# Interface edits in a minibinder designed against peptide deformylase

The target was peptide deformylase from an Actinomycetota bacterium.

Target sequence: MAIFPVKFFGDPVLREKSNIVEKISEDVRVLSTNMANTMYDACGIGLAAPQIGILRQVVVIDMDKNNYVVYINPTIVEISKSTEIEDEGCLCVPNISVPVKRAKSVVVKALDLKGRALDIEADDLLARILQHEIDHLNGLTILDRTDDKARKSAIQEFLEPKQQEA

Starting binder sequence: NKREEMLEFWKFKEKLSPEQRKLFRKLRRAAKYMSEEEVEEEMEELIEEDEELEFTEEQREKFLYYLILFPNNFFLF

All structures and outcomes described here were computed rather than measured, and may not reflect real binding.

## The first helix, the C-terminal loop and the outer surface

Trial 1 introduced p.Met6Phe + p.Leu76Gly. Met6, in the binder's first helix, had grazed target Cys43 and Ile45. Leu76, in its C-terminal loop, had rested against target Leu91 and shared a backbone hydrogen bond with Ile45. The pair strengthened predicted binding and became the template, the running best design. Phe6 settled against target Ile45, which binder Phe77 no longer touched, while Gly76 kept only the backbone bond. Fuller hydrophobic packing or a more flexible loop may have helped, but neither edit was isolated.

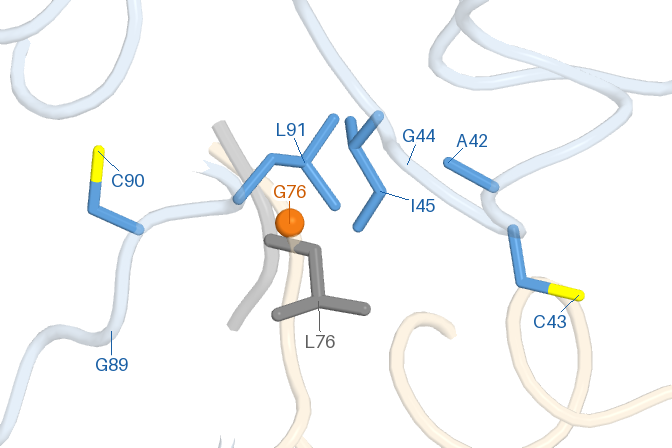
The p.Leu76Gly edit near target Ile45 and Leu91, with the old side chain gray, the new residue orange and target residues blue. Each close-up shows one of several predicted models, with close polar atoms joined by dashes; only those that persist from model to model count as bonds in the text.

Trial 2 applied p.Glu42Lys to a third-helix residue with no persistent target contact. This left modelled binding about as it was, and the template was kept. Lys42 also made no lasting contact, so the charge reversal was probably too remote to matter.

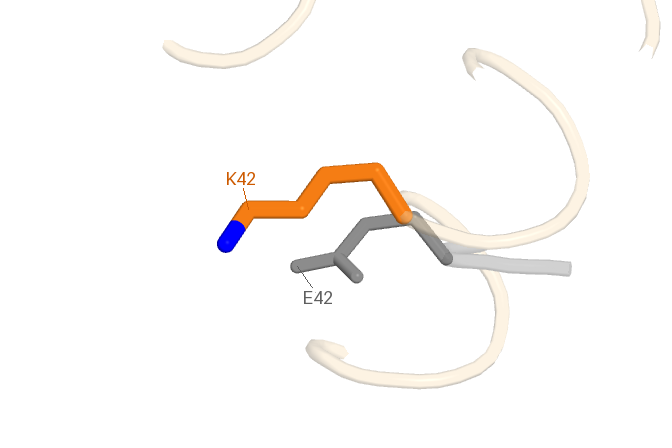
The p.Glu42Lys edit, with no target residue near enough to draw.

## The second helix and the terminal pocket

Trial 3 combined p.Arg25His + p.Phe77Met. Arg25, in the binder's second helix, had formed a salt bridge with target Glu86. The terminal Phe77 had occupied a pocket lined by target Glu88, Leu125, Arg128, Ile129 and His132. Predicted binding suffered, and the edits were dropped. His25 reduced the salt bridge to a hydrogen bond. Met77 exchanged target Leu125 and Arg128 for Ile45, and its backbone hydrogen-bonded to Gln51, Leu91 and His132. Weaker charge pairing was a plausible cause, although the altered pocket packing could have contributed.

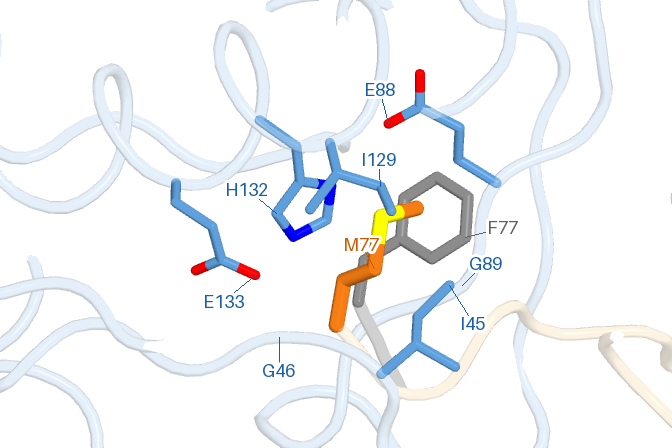
The p.Phe77Met edit among target Ile45, Glu88, Ile129 and His132.

## The first helix along target Asp62 and Met63

Trial 4 tested p.Leu7Ile + p.Glu14Leu in the first helix. Leu7 had lain against target Ile45 and Met63, and Glu14 against the like-charged target Asp124. The computed call was weaker binding than the template, which was retained. Ile7 kept only target Met63, Leu14 still touched Asp124, and binder Glu4 reached target Lys65. Any relief of charge repulsion may have been outweighed by a poorer fit of the β-branched isoleucine.

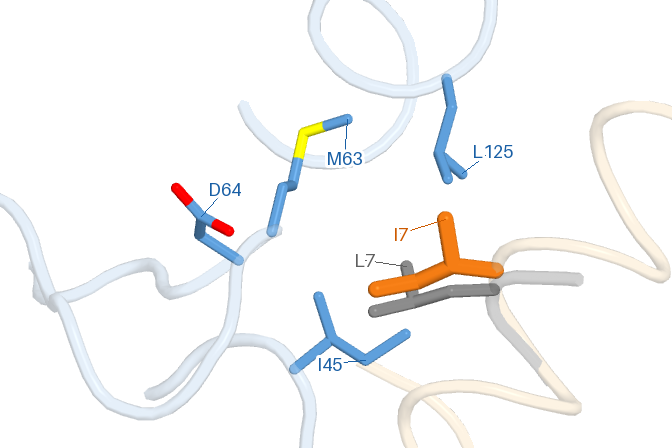
The p.Leu7Ile edit beside target Ile45, Met63 and Leu125.

Trial 5 examined p.Arg3Lys. Arg3 had contacted target Tyr40, Cys43 and Gly44, formed a salt bridge with Asp62, and hydrogen-bonded to the backbones of Gly44, Asp62 and Asp64. The predicted verdict was a roughly equivalent binder, and the template stayed. Lys3 kept only the interactions with target Asp62 and Asp64. Elsewhere, binder Leu7 lost its packing, Arg25 moved from target Glu86 to Asp87, and binder Phe75 met target Ile45. The preserved positive charge may have supplied most of what position 3 needed.

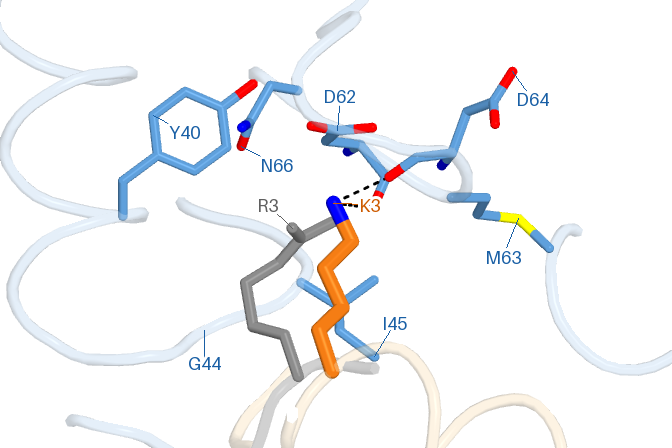
The p.Arg3Lys edit near target Tyr40, Gly44, Asp62 and Asp64.

## The acidic strand and the neighboring pocket

Trial 6 joined p.Lys2Ile + p.Arg28Thr + p.Phe77Met. Lys2, in the first helix, had lacked a stable partner, and Phe77 had filled the pocket. Arg28, in the second helix, had paired with target Asp87 and hydrogen-bonded to Ser97. The variant showed a loss in computed affinity and was set aside. Ile2 brushed target Cys43, Thr28 held no contact, and Met77 again traded target Leu125 and Arg128 for Ile45. Losing the salt bridge was a likely cost, though it could not be separated from the other edits.

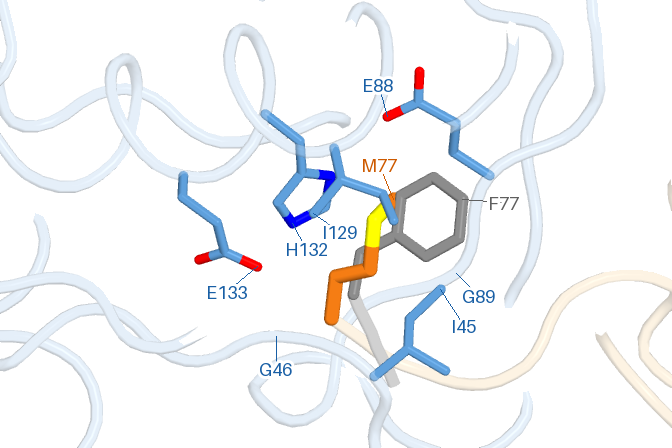
The p.Phe77Met edit with target Ile45, Glu88, Ile129 and His132.

Trial 7 introduced p.Lys13Asn + p.Arg25Val. Both original residues had formed salt bridges with target Glu86, from the first and second helices respectively. The edits weakened predicted binding and were not kept. Asn13 hydrogen-bonded to target Glu86, while Val25 only skimmed Asp87. This suggested that the target's acidic strand, from Glu84 to Glu88, favored long, positively charged partners over short neutral ones.

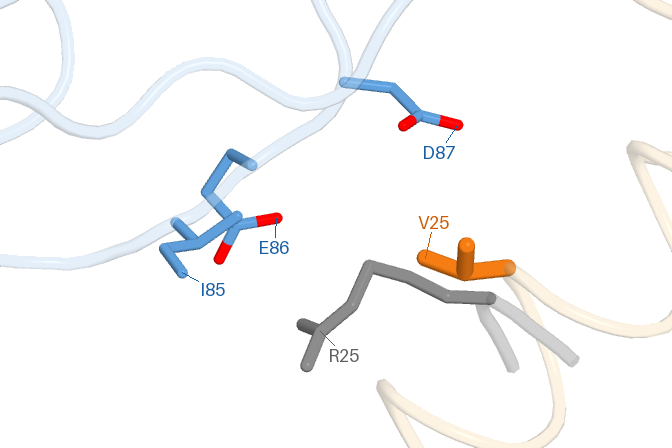
The p.Arg25Val edit opposite target Ile85, Glu86 and Asp87.

Trial 8 paired p.Arg21Met + p.Phe77Leu. Arg21, in the second helix, had made salt bridges with target Glu84 and Glu86, and Phe77 had sat in its pocket. The expected effect was to weaken binding, so the template stood. Met21 had no lasting partner. Leu77 gained a backbone hydrogen bond with target Gly46 but fell short of Leu125. Either the lost charge or the smaller pocket residue could have been responsible.

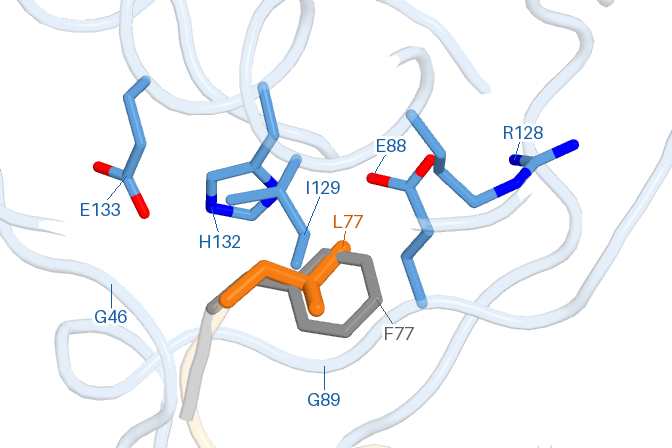
The p.Phe77Leu edit among target Gly46, Glu88, Arg128 and His132.

Trial 9 tested p.Phe6Ile + p.Phe77Arg. Phe6 had covered target Ile45, and Phe77 had reached the pocket's hydrophobic Leu125 and Ile129. Modelled binding suffered, and the pair was discarded. Ile6 still met target Ile45, but Arg77 lost the pocket contacts and merely grazed target Leu91. A charged group was probably ill suited to a partly hydrophobic site bordered by the target's own Arg128, although the edit at position 6 may also have mattered.

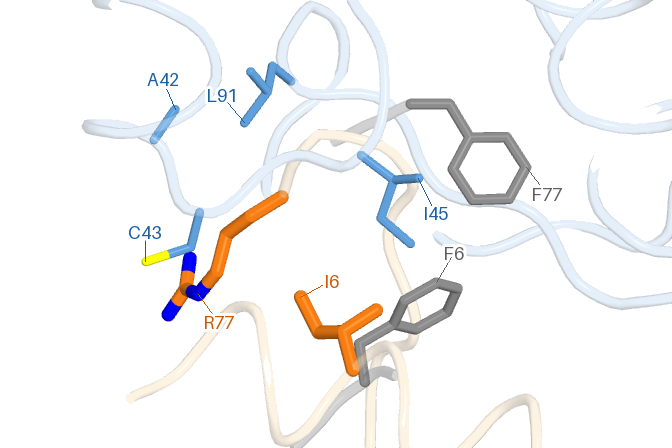
The p.Phe6Ile + p.Phe77Arg edits near target Cys43, Ile45 and Leu91, with the old binder laid onto the new pose.

Trial 10 combined p.Lys2Ile + p.Lys13Arg + p.Phe77Met. Lys2 had been without a steady partner, Lys13 had paired with target Glu86, and Phe77 had occupied the pocket. The computed call was improved binding, and this variant became the template. Ile2 leaned on target Cys43. Arg13 formed salt bridges with target Glu84 and Glu86, while binder Arg21 released Glu86. Met77 repeated its contacts from trial 3.

No edit could be credited alone. However, trial 6 had also carried Ile2 and Met77, so the difference pointed to gaining Arg13, keeping Arg28, or both.

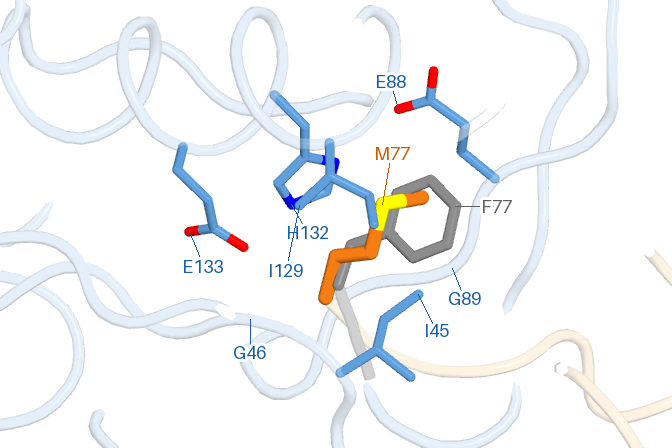
The p.Phe77Met edit surrounded by target Ile45, Glu88, Ile129 and His132.

Trial 11 applied p.Met77Asn to a side chain that had touched target Ile45, Glu88, Ile129 and His132. The predicted verdict was an impaired binder, and methionine was retained. Asn77 kept the backbone bond with target Leu91 and lay against His132 and Glu133, but lost the other packing and the bonds to Gln51 and His132. The short polar amide was probably a poor substitute for a hydrophobic chain.

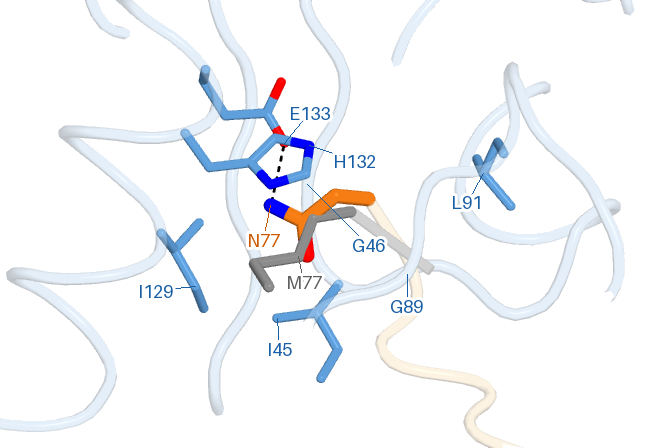
The p.Met77Asn edit near target Leu91, Ile129, His132 and Glu133.

## The rim at target Glu157

Trial 12 examined p.Lys32Arg, where the second-helix lysine had formed a salt bridge with target Glu157. Computed affinity was essentially unchanged, and the template remained. Arg32 made the same bridge, suggesting that either positive side chain served.

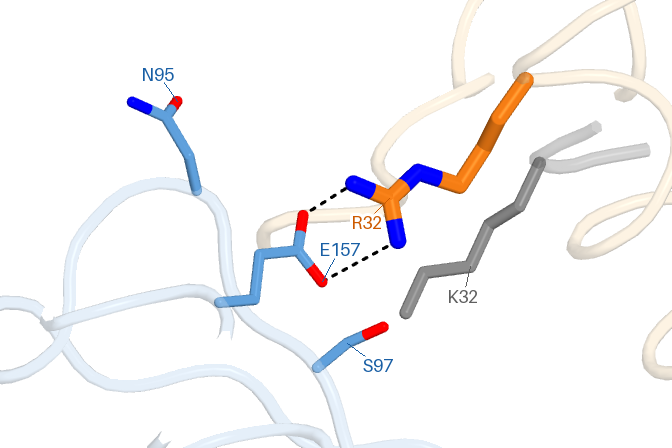
The p.Lys32Arg edit near target Asn95, Ser97 and Glu157.

## The patch around target Ile45

Trial 13 introduced p.Arg3Tyr + p.Phe6Val. Arg3 had held its salt bridge and backbone bonds around target Asp62, while Phe6 had spanned target Ile45 and Leu125. The edits greatly weakened predicted binding and were rejected. Tyr3 hydrogen-bonded to target Asp62 but offered no salt bridge, and Val6 scarcely reached target Ile45. Losing charge pairing and hydrophobic bulk together may explain the size of the drop.

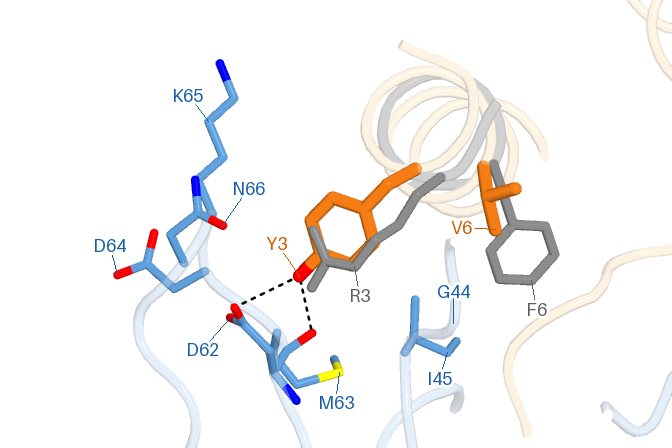
The p.Arg3Tyr + p.Phe6Val edits beside target Gly44, Ile45, Asp62 and Asp64.

Trial 14 tested p.Leu7Phe + p.Phe75Pro. Leu7 had touched only target Met63 in this template, and Phe75, in the binder's loop, had brushed target Cys43 and Gly89. The expected effect was to strengthen binding, and the pair entered the template. Phe7 spread across target Ile45, Met63 and Leu125, while Pro75 lightly touched target Cys43 and Ile45. Binder Arg3 gave up some contact with target Gly44 and Asp64. The larger ring may have filled the patch better, and proline may have stiffened the loop.

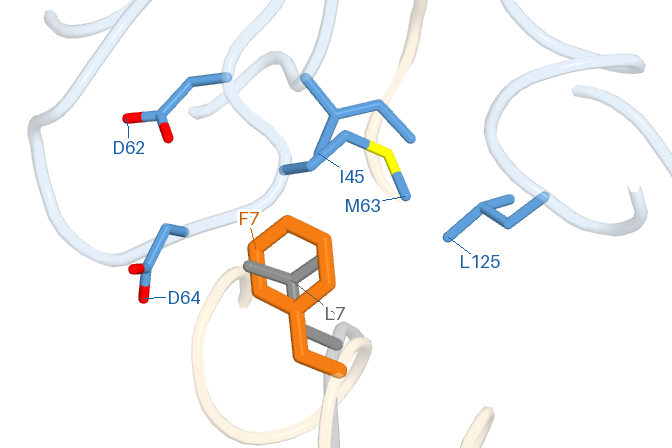
The p.Leu7Phe edit beside target Ile45, Met63 and Leu125.

## The fourth helix and the periphery

Trial 15 applied p.Pro71Ala to a fourth-helix residue with no persistent target contact. Modelled binding improved, and the edit was carried forward. Ala71 also stayed clear of the target, but binder Phe74 gained contact with target Glu88 and Ser97. Binder Met77 gained a backbone bond with target Gly46 while losing Ile45, Gln51 and Ile129. Removing proline may have let the adjoining loop resettle, though these mixed changes did not clearly explain the gain.

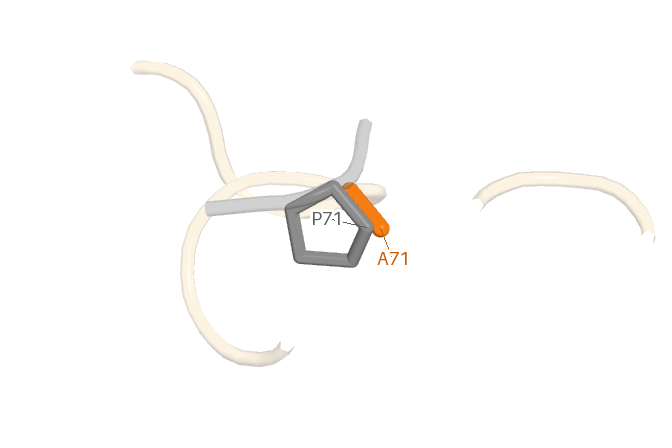
The p.Pro71Ala edit, with no target residue near enough to draw.

Trial 16 joined p.Lys32Arg + p.Glu45Lys. Lys32 had paired with target Glu157 and hydrogen-bonded to the Asn95 backbone, whereas Glu45, in the binder's third helix, had no stable partner. The variant showed no appreciable change in predicted affinity and was not adopted. Arg32 preserved these polar interactions and Lys45 remained unengaged, which probably accounted for the similar result.

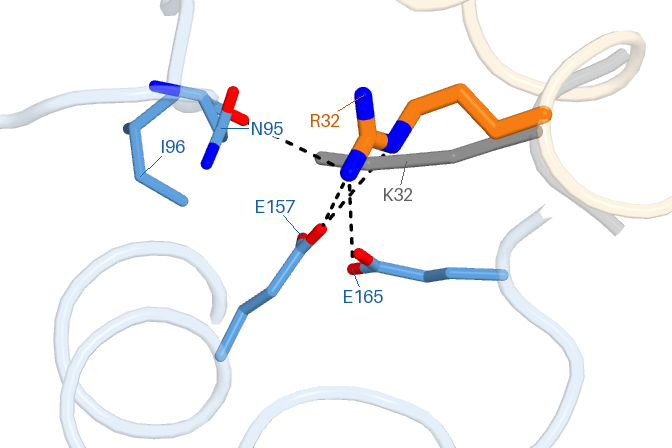
The p.Lys32Arg edit beside target Asn95, Ile96 and Glu157.

## The interface as a whole

The best design was the template from trial 15, predicted to bind far better than the starting binder, with a confidently modelled interface. It carried p.Lys2Ile + p.Met6Phe + p.Leu7Phe + p.Lys13Arg + p.Pro71Ala + p.Phe75Pro + p.Leu76Gly + p.Phe77Met.

Final binder sequence: NIREEFFEFWKFREKLSPEQRKLFRKLRRAAKYMSEEEVEEEMEELIEEDEELEFTEEQREKFLYYLILFANNFPGM

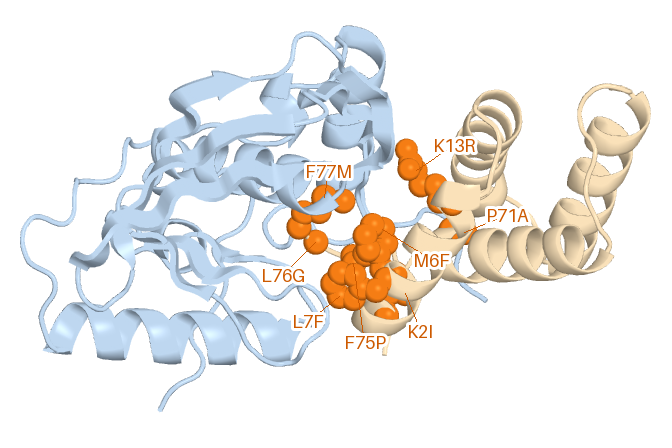
The final complex, with the target pale blue, the binder pale orange and side chains that differ from the start shown as orange spheres.

The predictions favored large hydrophobic side chains over target Ile45, Met63 and Leu125. Binder Phe6 and Phe7 supplied these, flanked by Ile2 and the unedited Trp10. They also favored positive side chains opposite the target's acids: arginine or lysine at binder positions 3 and 32, facing Asp62 and Glu157, and arginines at 13, 21, 25 and 28 along the acidic strand, joined by the untested Arg29.

In the binder's loop, the favored arrangement placed methionine or phenylalanine at position 77, against target Glu88 and His132, with Gly76 pairing with the target backbone. Alanine was preferred to proline just upstream, at position 71.

The predictions argued against asparagine or arginine at binder position 77, β-branched residues at 6 and 7, and neutral replacements for the salt-bridging residues. Of these, only Asn77 was tested alone, so the rest remained inferences from combined edits. Charge reversals on the binder's third helix brought no predicted benefit.